Interviewer: The target is the small subunit of a bacterial 3-isopropylmalate dehydratase: MAQIEQITGTGIPVVGNDIDTDRIIPARFLKCVTFDGLGEQVFADDRAALNGDHPFDQPQYKSASILVVNRNFGCGSSREHAPQAIARWGIKAVLGESYAEIFFGNCVAIGIPCLTATAEVVNRAQAFLEANPTAEISLDLGAQTVTFGGETLAVTMPEGVRQAFLAGTWDACGQLVANAEAIRATAAQLPYVTW

The starting minibinder has 85 residues: SYFEFLLASSVALLLYMIDLIENAKDEEEYQEMQFIFKKEIQELLSFVLQVQNGEITTPEQKKAKEDKVAKTIISLIKKLIKFLQ

Predicted starting complex, target first:
């Protein structure tokens, strides 16, 4: 089912505060017909400017599923395509110091938990990933912890959102479809609905 | 009764939504529906399941639900009109 309790994988650090949605996914890609090509374009302008040195171009991070960022990630214009681009590249969860509210909500809508930690914890996680890119990091939504390098440290998430991931109720459309038979059973008891 | 009308309306809208979701053209359209309709889907589904499970049976319980359910139905209809343009 859509329950999300723990995410374990390698991580990819993107260092810097106030990384806006135009940096995550440039506006020219918002005309994409499908999501399939969107992941290849995540951070496209930053990657071009760094000529292969951006973390998203480095082979040691190719299979990473946990993105580790700093303050105010996803700020700027509302871009539902920014969480989609991150997800299509392979990211399943984000660890950061803070997030723009709209970006955070758009991640929840597509099943990507965004966990918050102190700057010290985030900086330690980023340094760990740079030194140990193939090592696993684990995010536990139930225990509210991040684990890396033998250390377990605290993370936070708004309680209502955390419960939605643990229970799988973040996916409202999926919840409705999963209850289709219950809805039809109620319809069968109503004379003017069941024609 | 007004309660029964609201229940029937909720069921009809949810059945329509199920069909719309199941026939989404691609992942982008599915995520768009999720983003637009999440609140109304959650509220109406909760309402219908509560009725089915026998949690709303007395006249007082039914009366307590009517205003919110009616507003949610209207909100969903308004959003559907805009979405289908």
């Amino acid at each position: 089912m859509a329950q999300i309790e723990q995410i374990t994988g390698t991580g990819i650090p993107v260092v810097g505060n106030d990384i806006d949605t135009d940096r995550i996914i440039p506006a020219r890609f918002l005309k994409c017909v499908t999501f399939d090509g969107l992941g290849e374009q995540v951070f496209a302008d930053d990657r071009a400017a760094l000529n292969g040195d951006h973390p998203f171009d480095q082979p040691q991070y190719k299979s990473a599923s946990i993105l580790v960022v700093n303050r105010n990630f996803g700020c700027g214009s509302s871009r539902e395509h920014a969480p989609q681009a991150i997800a299509r590249w392979g990211i399943k969860a984000v660890l950061g110091e803070s997030y723009a509210e709209i970006f955070f909500g758009n991640c929840v809508a597509i099943g990507i938990p965004c966990l918050t930690a102190t700057a010290e914890v985030v900086n330690r996680a980023q340094a760990f990933l740079e030194a140990n890119p193939t090592a696993e990091i684990s995010l536990d939504l139930g225990a509210q912890t991040v684990t890396f390098g033998g250390e377990t440290l605290a993370v936070t998430m708004p309680e209502g959102v955390r419960q939605a991931f643990l229970a799988g109720t973040w996916d409202a459309c999926g919840q409705l479809v999963a209850n289709a038979e219950a809805i039809r059973a109620t319809a069968a008891q109503l004379p003017y609905v069941t024609w | 009764s007004y309660f029964e009308f609201l229940l029937a309306s909720s069921v009809a809208l949810l059945l329509y939504m199920i069909d719309l979701i199941e026939n989404a053209k691609d992942e982008e359209e599915y995520q768009e529906m999720q983003f637009i309709f999440k609140k109304e889907i959650q509220e109406l589904l909760s309402f219908v399941l509560q009725v089915q499970n026998g949690e709303i049976t007395t006249p007082e319980q039914k009366k307590a639900k009517e205003d919110k359910v009616a507003k949610t139905i209207i909100s969903l209809i308004k959003k559907l009109i805009k979405f289908l343009q």

Where do they meet?

Designer: Binder helix 1 lays nonpolar side chains along target L176, I183 and L190. Helix 2 shares that surface and forms hydrogen bonds around target D171. All structures and outcomes here are computed, and none is confirmed by experiment.

Interviewer: What happens with E4->I and I21->W in the binder?

Designer: Predicted affinity is lower than at the start. In helix 1, position 4 loses its backbone hydrogen bond to target Y192, while W21 keeps target C173 but trades V177 for L176. Either replacement could be responsible, and neither stays.

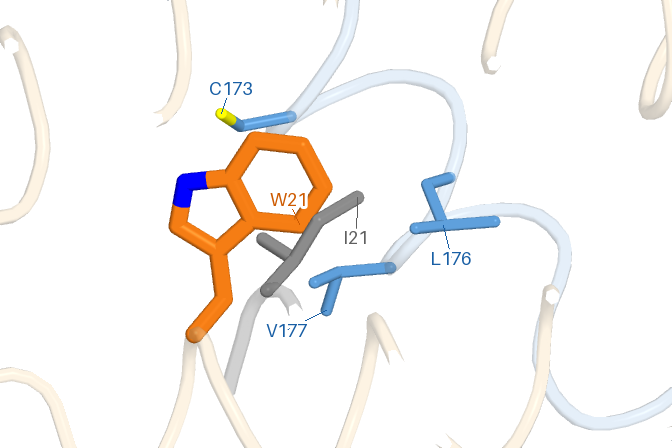
Binder I21->W with target C173, L176 and V177, showing the old side chain in gray, the new in orange and target residues in blue. In every panel, a dashed line is a polar contact in that particular model; some don't hold up in repeat predictions, and the text doesn't count them.

Interviewer: What about Y16->K with K82->E?

Designer: This variant is more likely to bind, by the model, and becomes the best design so far. Neither position, in helices 1 and 3 respectively, touches the target consistently before or after, so direct contacts don't explain it. Elsewhere, binder Q31 gains a hydrogen bond to target R88.

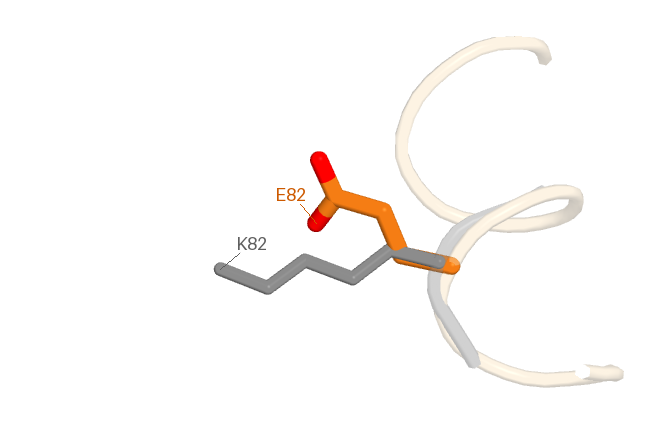
Binder K82->E, with the old binder laid onto the new pose and no target residue near enough to draw.

Interviewer: And L7->F with K39->P?

Designer: The pair is expected to hurt and is dropped. Binder F7 reaches target T186 as well as L190, while binder V11 loses T186. Position 39 has no stable contact either way, but proline lacks a backbone amide hydrogen and may disturb helix 2.

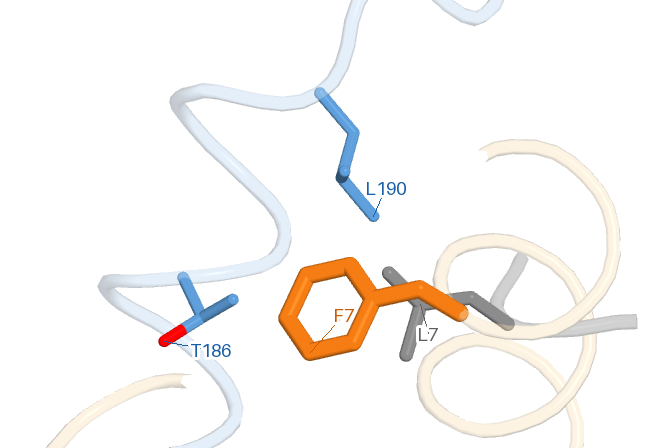
Binder L7->F with target T186 and L190.

Interviewer: What does L7->F do alone?

Designer: Predicted affinity is about level with the best design so far, so leucine stays. The ring again picks up target T186 as binder V11 loses it, perhaps an even trade. That points to proline as the likely problem in the previous variant.

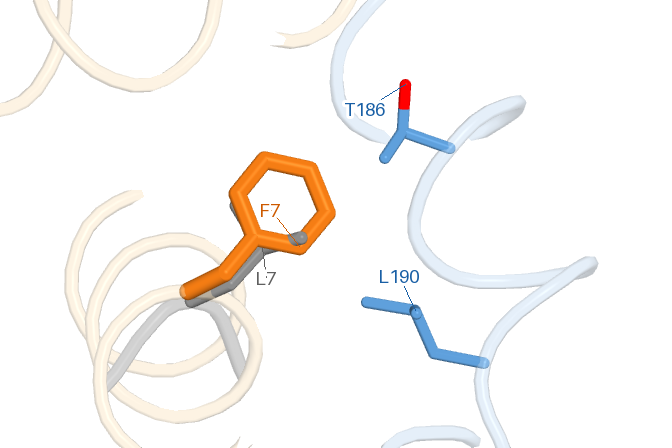
Binder L7->F beside target T186 and L190.

Interviewer: How about S9->I and M33->I?

Designer: Predicted affinity decreases, so neither is kept. Binder position 9 makes no lasting contact, and position 33 only grazes target C173 with either side chain. Binder I18 and E22 lose their contacts with target I183 and V177, respectively, which suggests an indirect effect on how helix 1 sits.

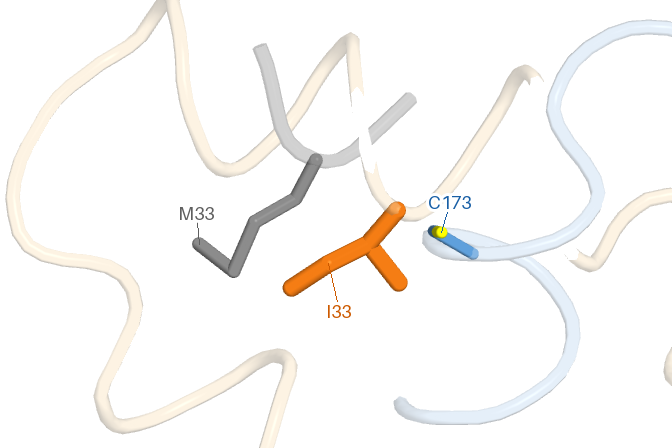
Binder M33->I with target C173.

Interviewer: What comes of E4->L, E28->D and Q34->N together?

Designer: Predicted affinity hardly moves, and none is adopted. Binder L4 rests against target L190, giving up the backbone bond to Y192. Binder D28 leaves the like-charged target D36 and forms a salt bridge with R88, but loses E28's bonds to the target backbone. Binder N34 keeps the hydrogen bond to target D171 and adds bonds to the backbone of A172 and C173. Gains and losses may cancel.

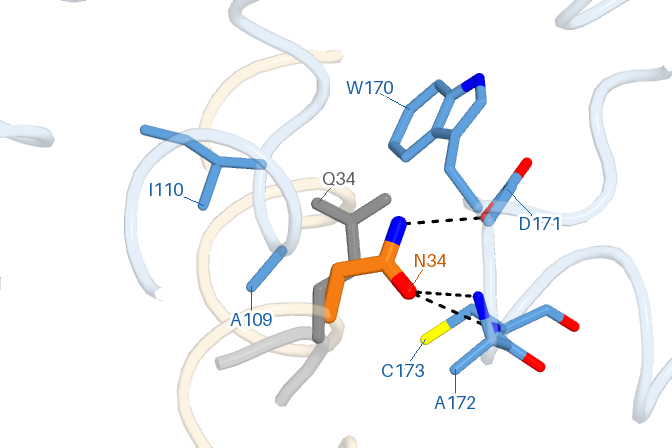
Binder Q34->N with target A109, I110 and W170 through C173.

Interviewer: And M17->Y?

Designer: Predicted affinity is much lower, so methionine stays. In helix 1, M17 only brushes target L176, whereas tyrosine presses against it. Binder I18 loses target I183 and binder E22 loses target V177, so the bulky ring may lift its neighbours away.

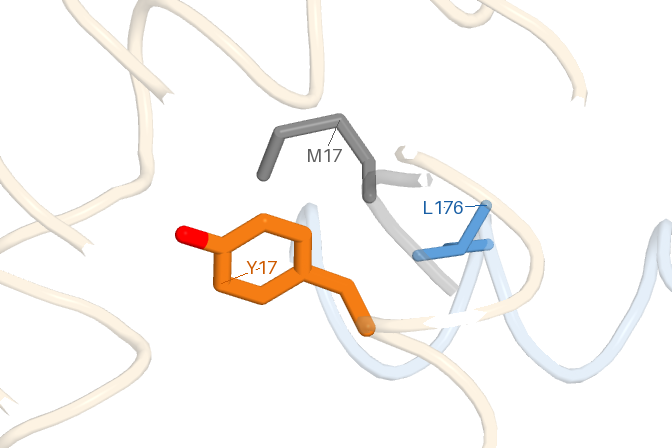
Binder M17->Y with target L176.

Interviewer: What about K68->E?

Designer: By the model, binding is about equally likely, and the replacement is left out. This helix 3 position has no persistent target contact with either charge, and the interface is unchanged.

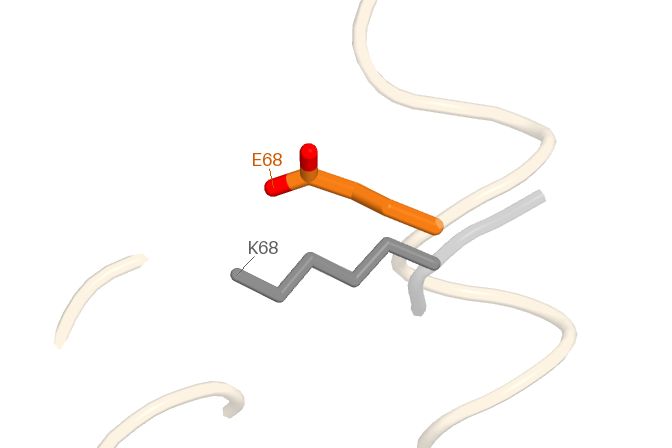
Binder K68->E, with no target residue near enough to draw.

Interviewer: What does K38->N do?

Designer: It is expected to help and joins the best design so far. In helix 2, lysine simply leans on target A109. Asparagine hydrogen-bonds to target D171 and the backbone of A109 and C173, and sits against A172. Its short amide can both donate and accept hydrogen bonds, which probably suits this cluster of polar groups. Binder E32 also gains a salt bridge with target R88, though it nears the negatively charged D36.

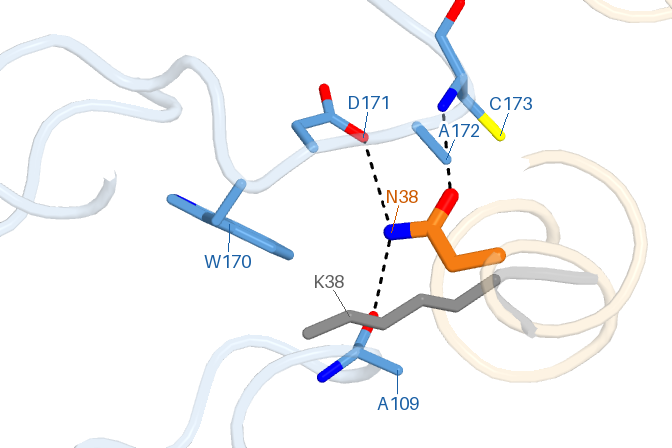
Binder K38->N with target A109 and W170 through C173, the old binder laid onto the new pose.

Interviewer: And Q34->D, a turn away?

Designer: Predicted affinity decreases sharply, so glutamine remains. Binder Q34 hydrogen-bonds to target D171, whereas aspartate puts a negative charge beside it. Repulsion probably outweighs the new bonds to the backbone of target A172 and C173. Binder N38 also loses its bond to target A109.

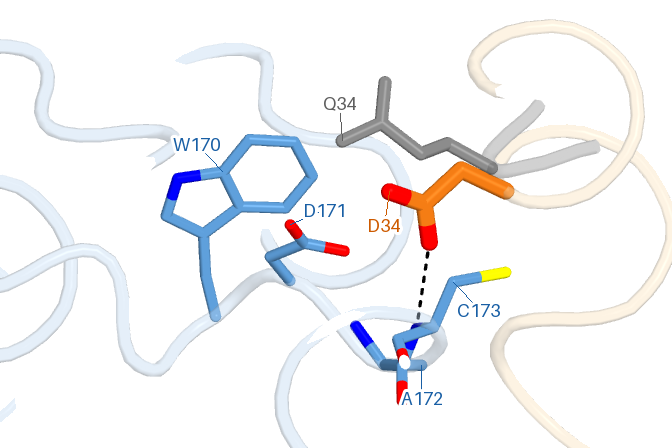
Binder Q34->D with target W170, D171, A172 and C173.

Interviewer: How do L7->F, L49->I and F83->Y fare?

Designer: Predicted affinity increases, and all three are carried forward. Binder F7 again adds target T186 to L190. Position 49 in helix 2 gives up faint contact with target N179 and A182, and position 83 in helix 3 still just skims target T34. Binder L15 gains target A187, and binder E22 forms a salt bridge with target R184. Those gains also appear with L7->F alone, which is neutral on an earlier design, so the contacts don't settle the cause.

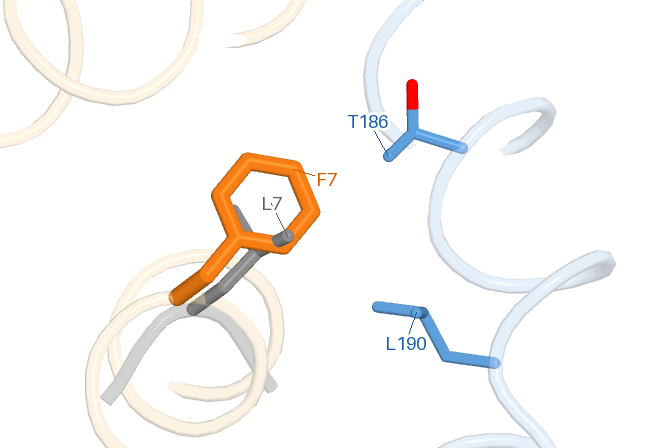
Binder L7->F alongside target T186 and L190.

Interviewer: What about M33->I with N38->S?

Designer: That variant is less likely to bind, by the model, and is set aside. Binder S38 keeps the bond to the backbone of target A109 but loses D171, A172 and C173, perhaps because serine is too short to span them. Binder I33 still only grazes target C173, but it appears in an earlier losing variant too and may share the blame.

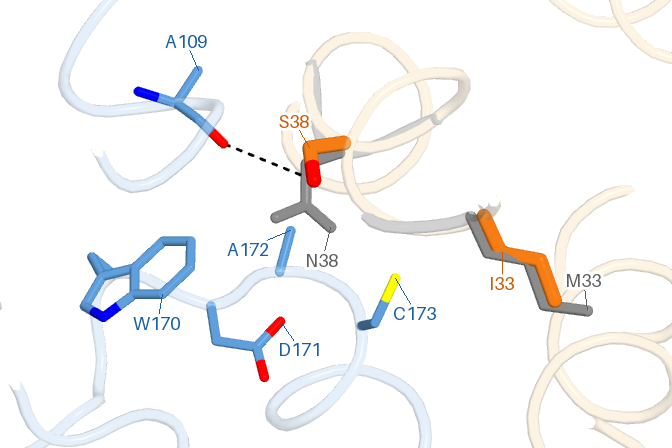
Binder N38->S and M33->I with target A109 and W170 through C173.

Interviewer: And Q34->N, N38->K and E82->K?

Designer: Together they are expected to hurt badly, and none is kept. Binder N34 retains the bond to target D171, but K38 merely rests on target A109 and A172, without asparagine's hydrogen bonds. In the best design so far, binder E82 now hydrogen-bonds to target T34 and the backbone of V33 and T34, and K82 loses that hold. Both lysines are plausible causes, though this variant cannot separate them.

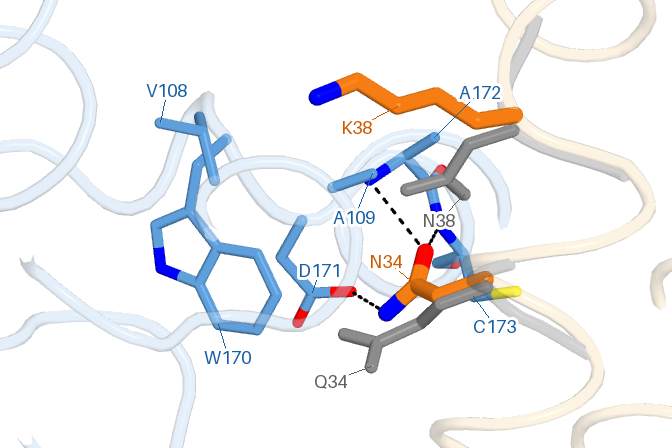
Binder Q34->N and N38->K with target V108, A109 and W170 through C173, the old binder laid onto the new pose.

Interviewer: What happens with A8->V, F35->H and N38->M?

Designer: Predicted affinity is far lower, so these are dropped. Binder position 8 shifts from target Y192 to L190, while H35 keeps phenylalanine's contacts with target Q84 and I110. Binder M38 lies against target A109, I110 and A172 but makes no hydrogen bonds. That loss is a likely contributor, although it isn't isolated here.

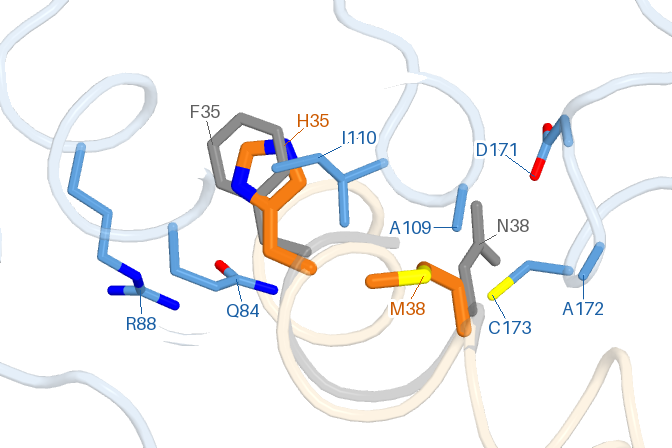
Binder N38->M and F35->H with target Q84, R88, A109, I110 and D171 through C173.

Interviewer: And N38->R by itself?

Designer: The model makes this variant much less likely to bind, so asparagine stays. Arginine touches target A109 but loses the hydrogen bonds to it, D171 and C173. The salt bridge from binder E32 to target R88 goes too. A positive charge might seem suited to target D171, but arginine, like lysine, is probably too long to pair with it from here.

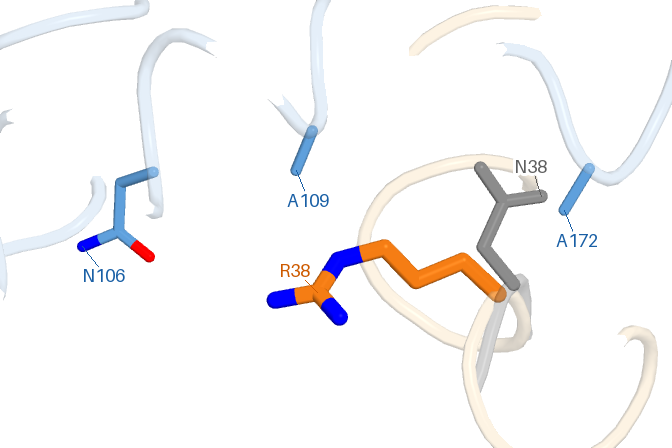
Binder N38->R with target N106, A109 and A172, the old binder laid onto the new pose.

Interviewer: Which design is best overall?

Designer: The one carrying L7->F, Y16->K, K38->N, L49->I, K82->E and F83->Y. Its predicted affinity is far higher than the starting design's, and its interface is modelled with confidence.

Its sequence is: SYFEFLFASSVALLLKMIDLIENAKDEEEYQEMQFIFNKEIQELLSFVIQVQNGEITTPEQKKAKEDKVAKTIISLIKKLIEYLQ

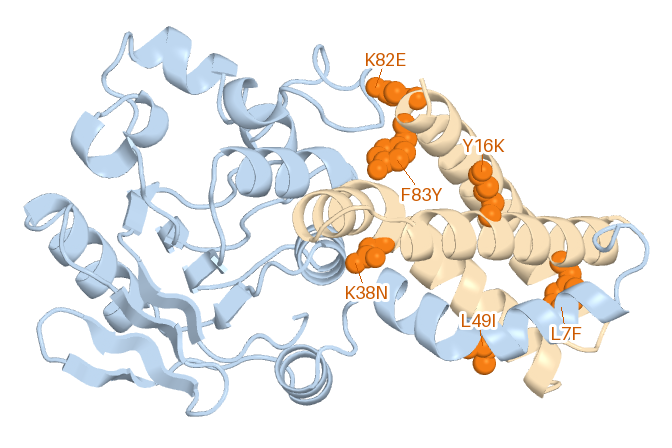
The final complex, with the target pale blue, the binder pale orange and side chains that differ from the start as orange spheres.

Interviewer: So what does this target want from a binder?

Designer: The predictions favor a nonpolar face, made of binder F7, V11, L14, L15, I18, I21, I41 and L45, along the target stretch from C173 to L190. Beside it, they favor neutral hydrogen-bonding side chains around target D171: binder Y30, an amide at 34 and, most clearly, asparagine at 38. At the edges, binder E22 and E32 pair with target R184 and R88, and binder E82 holds the target loop at V33 and T34, though none of these is tested alone.

The predictions argue against aspartate at binder position 34, tyrosine at 17 and arginine at 38. Less directly, they also disfavor lysine, methionine or serine at 38 and proline at 39.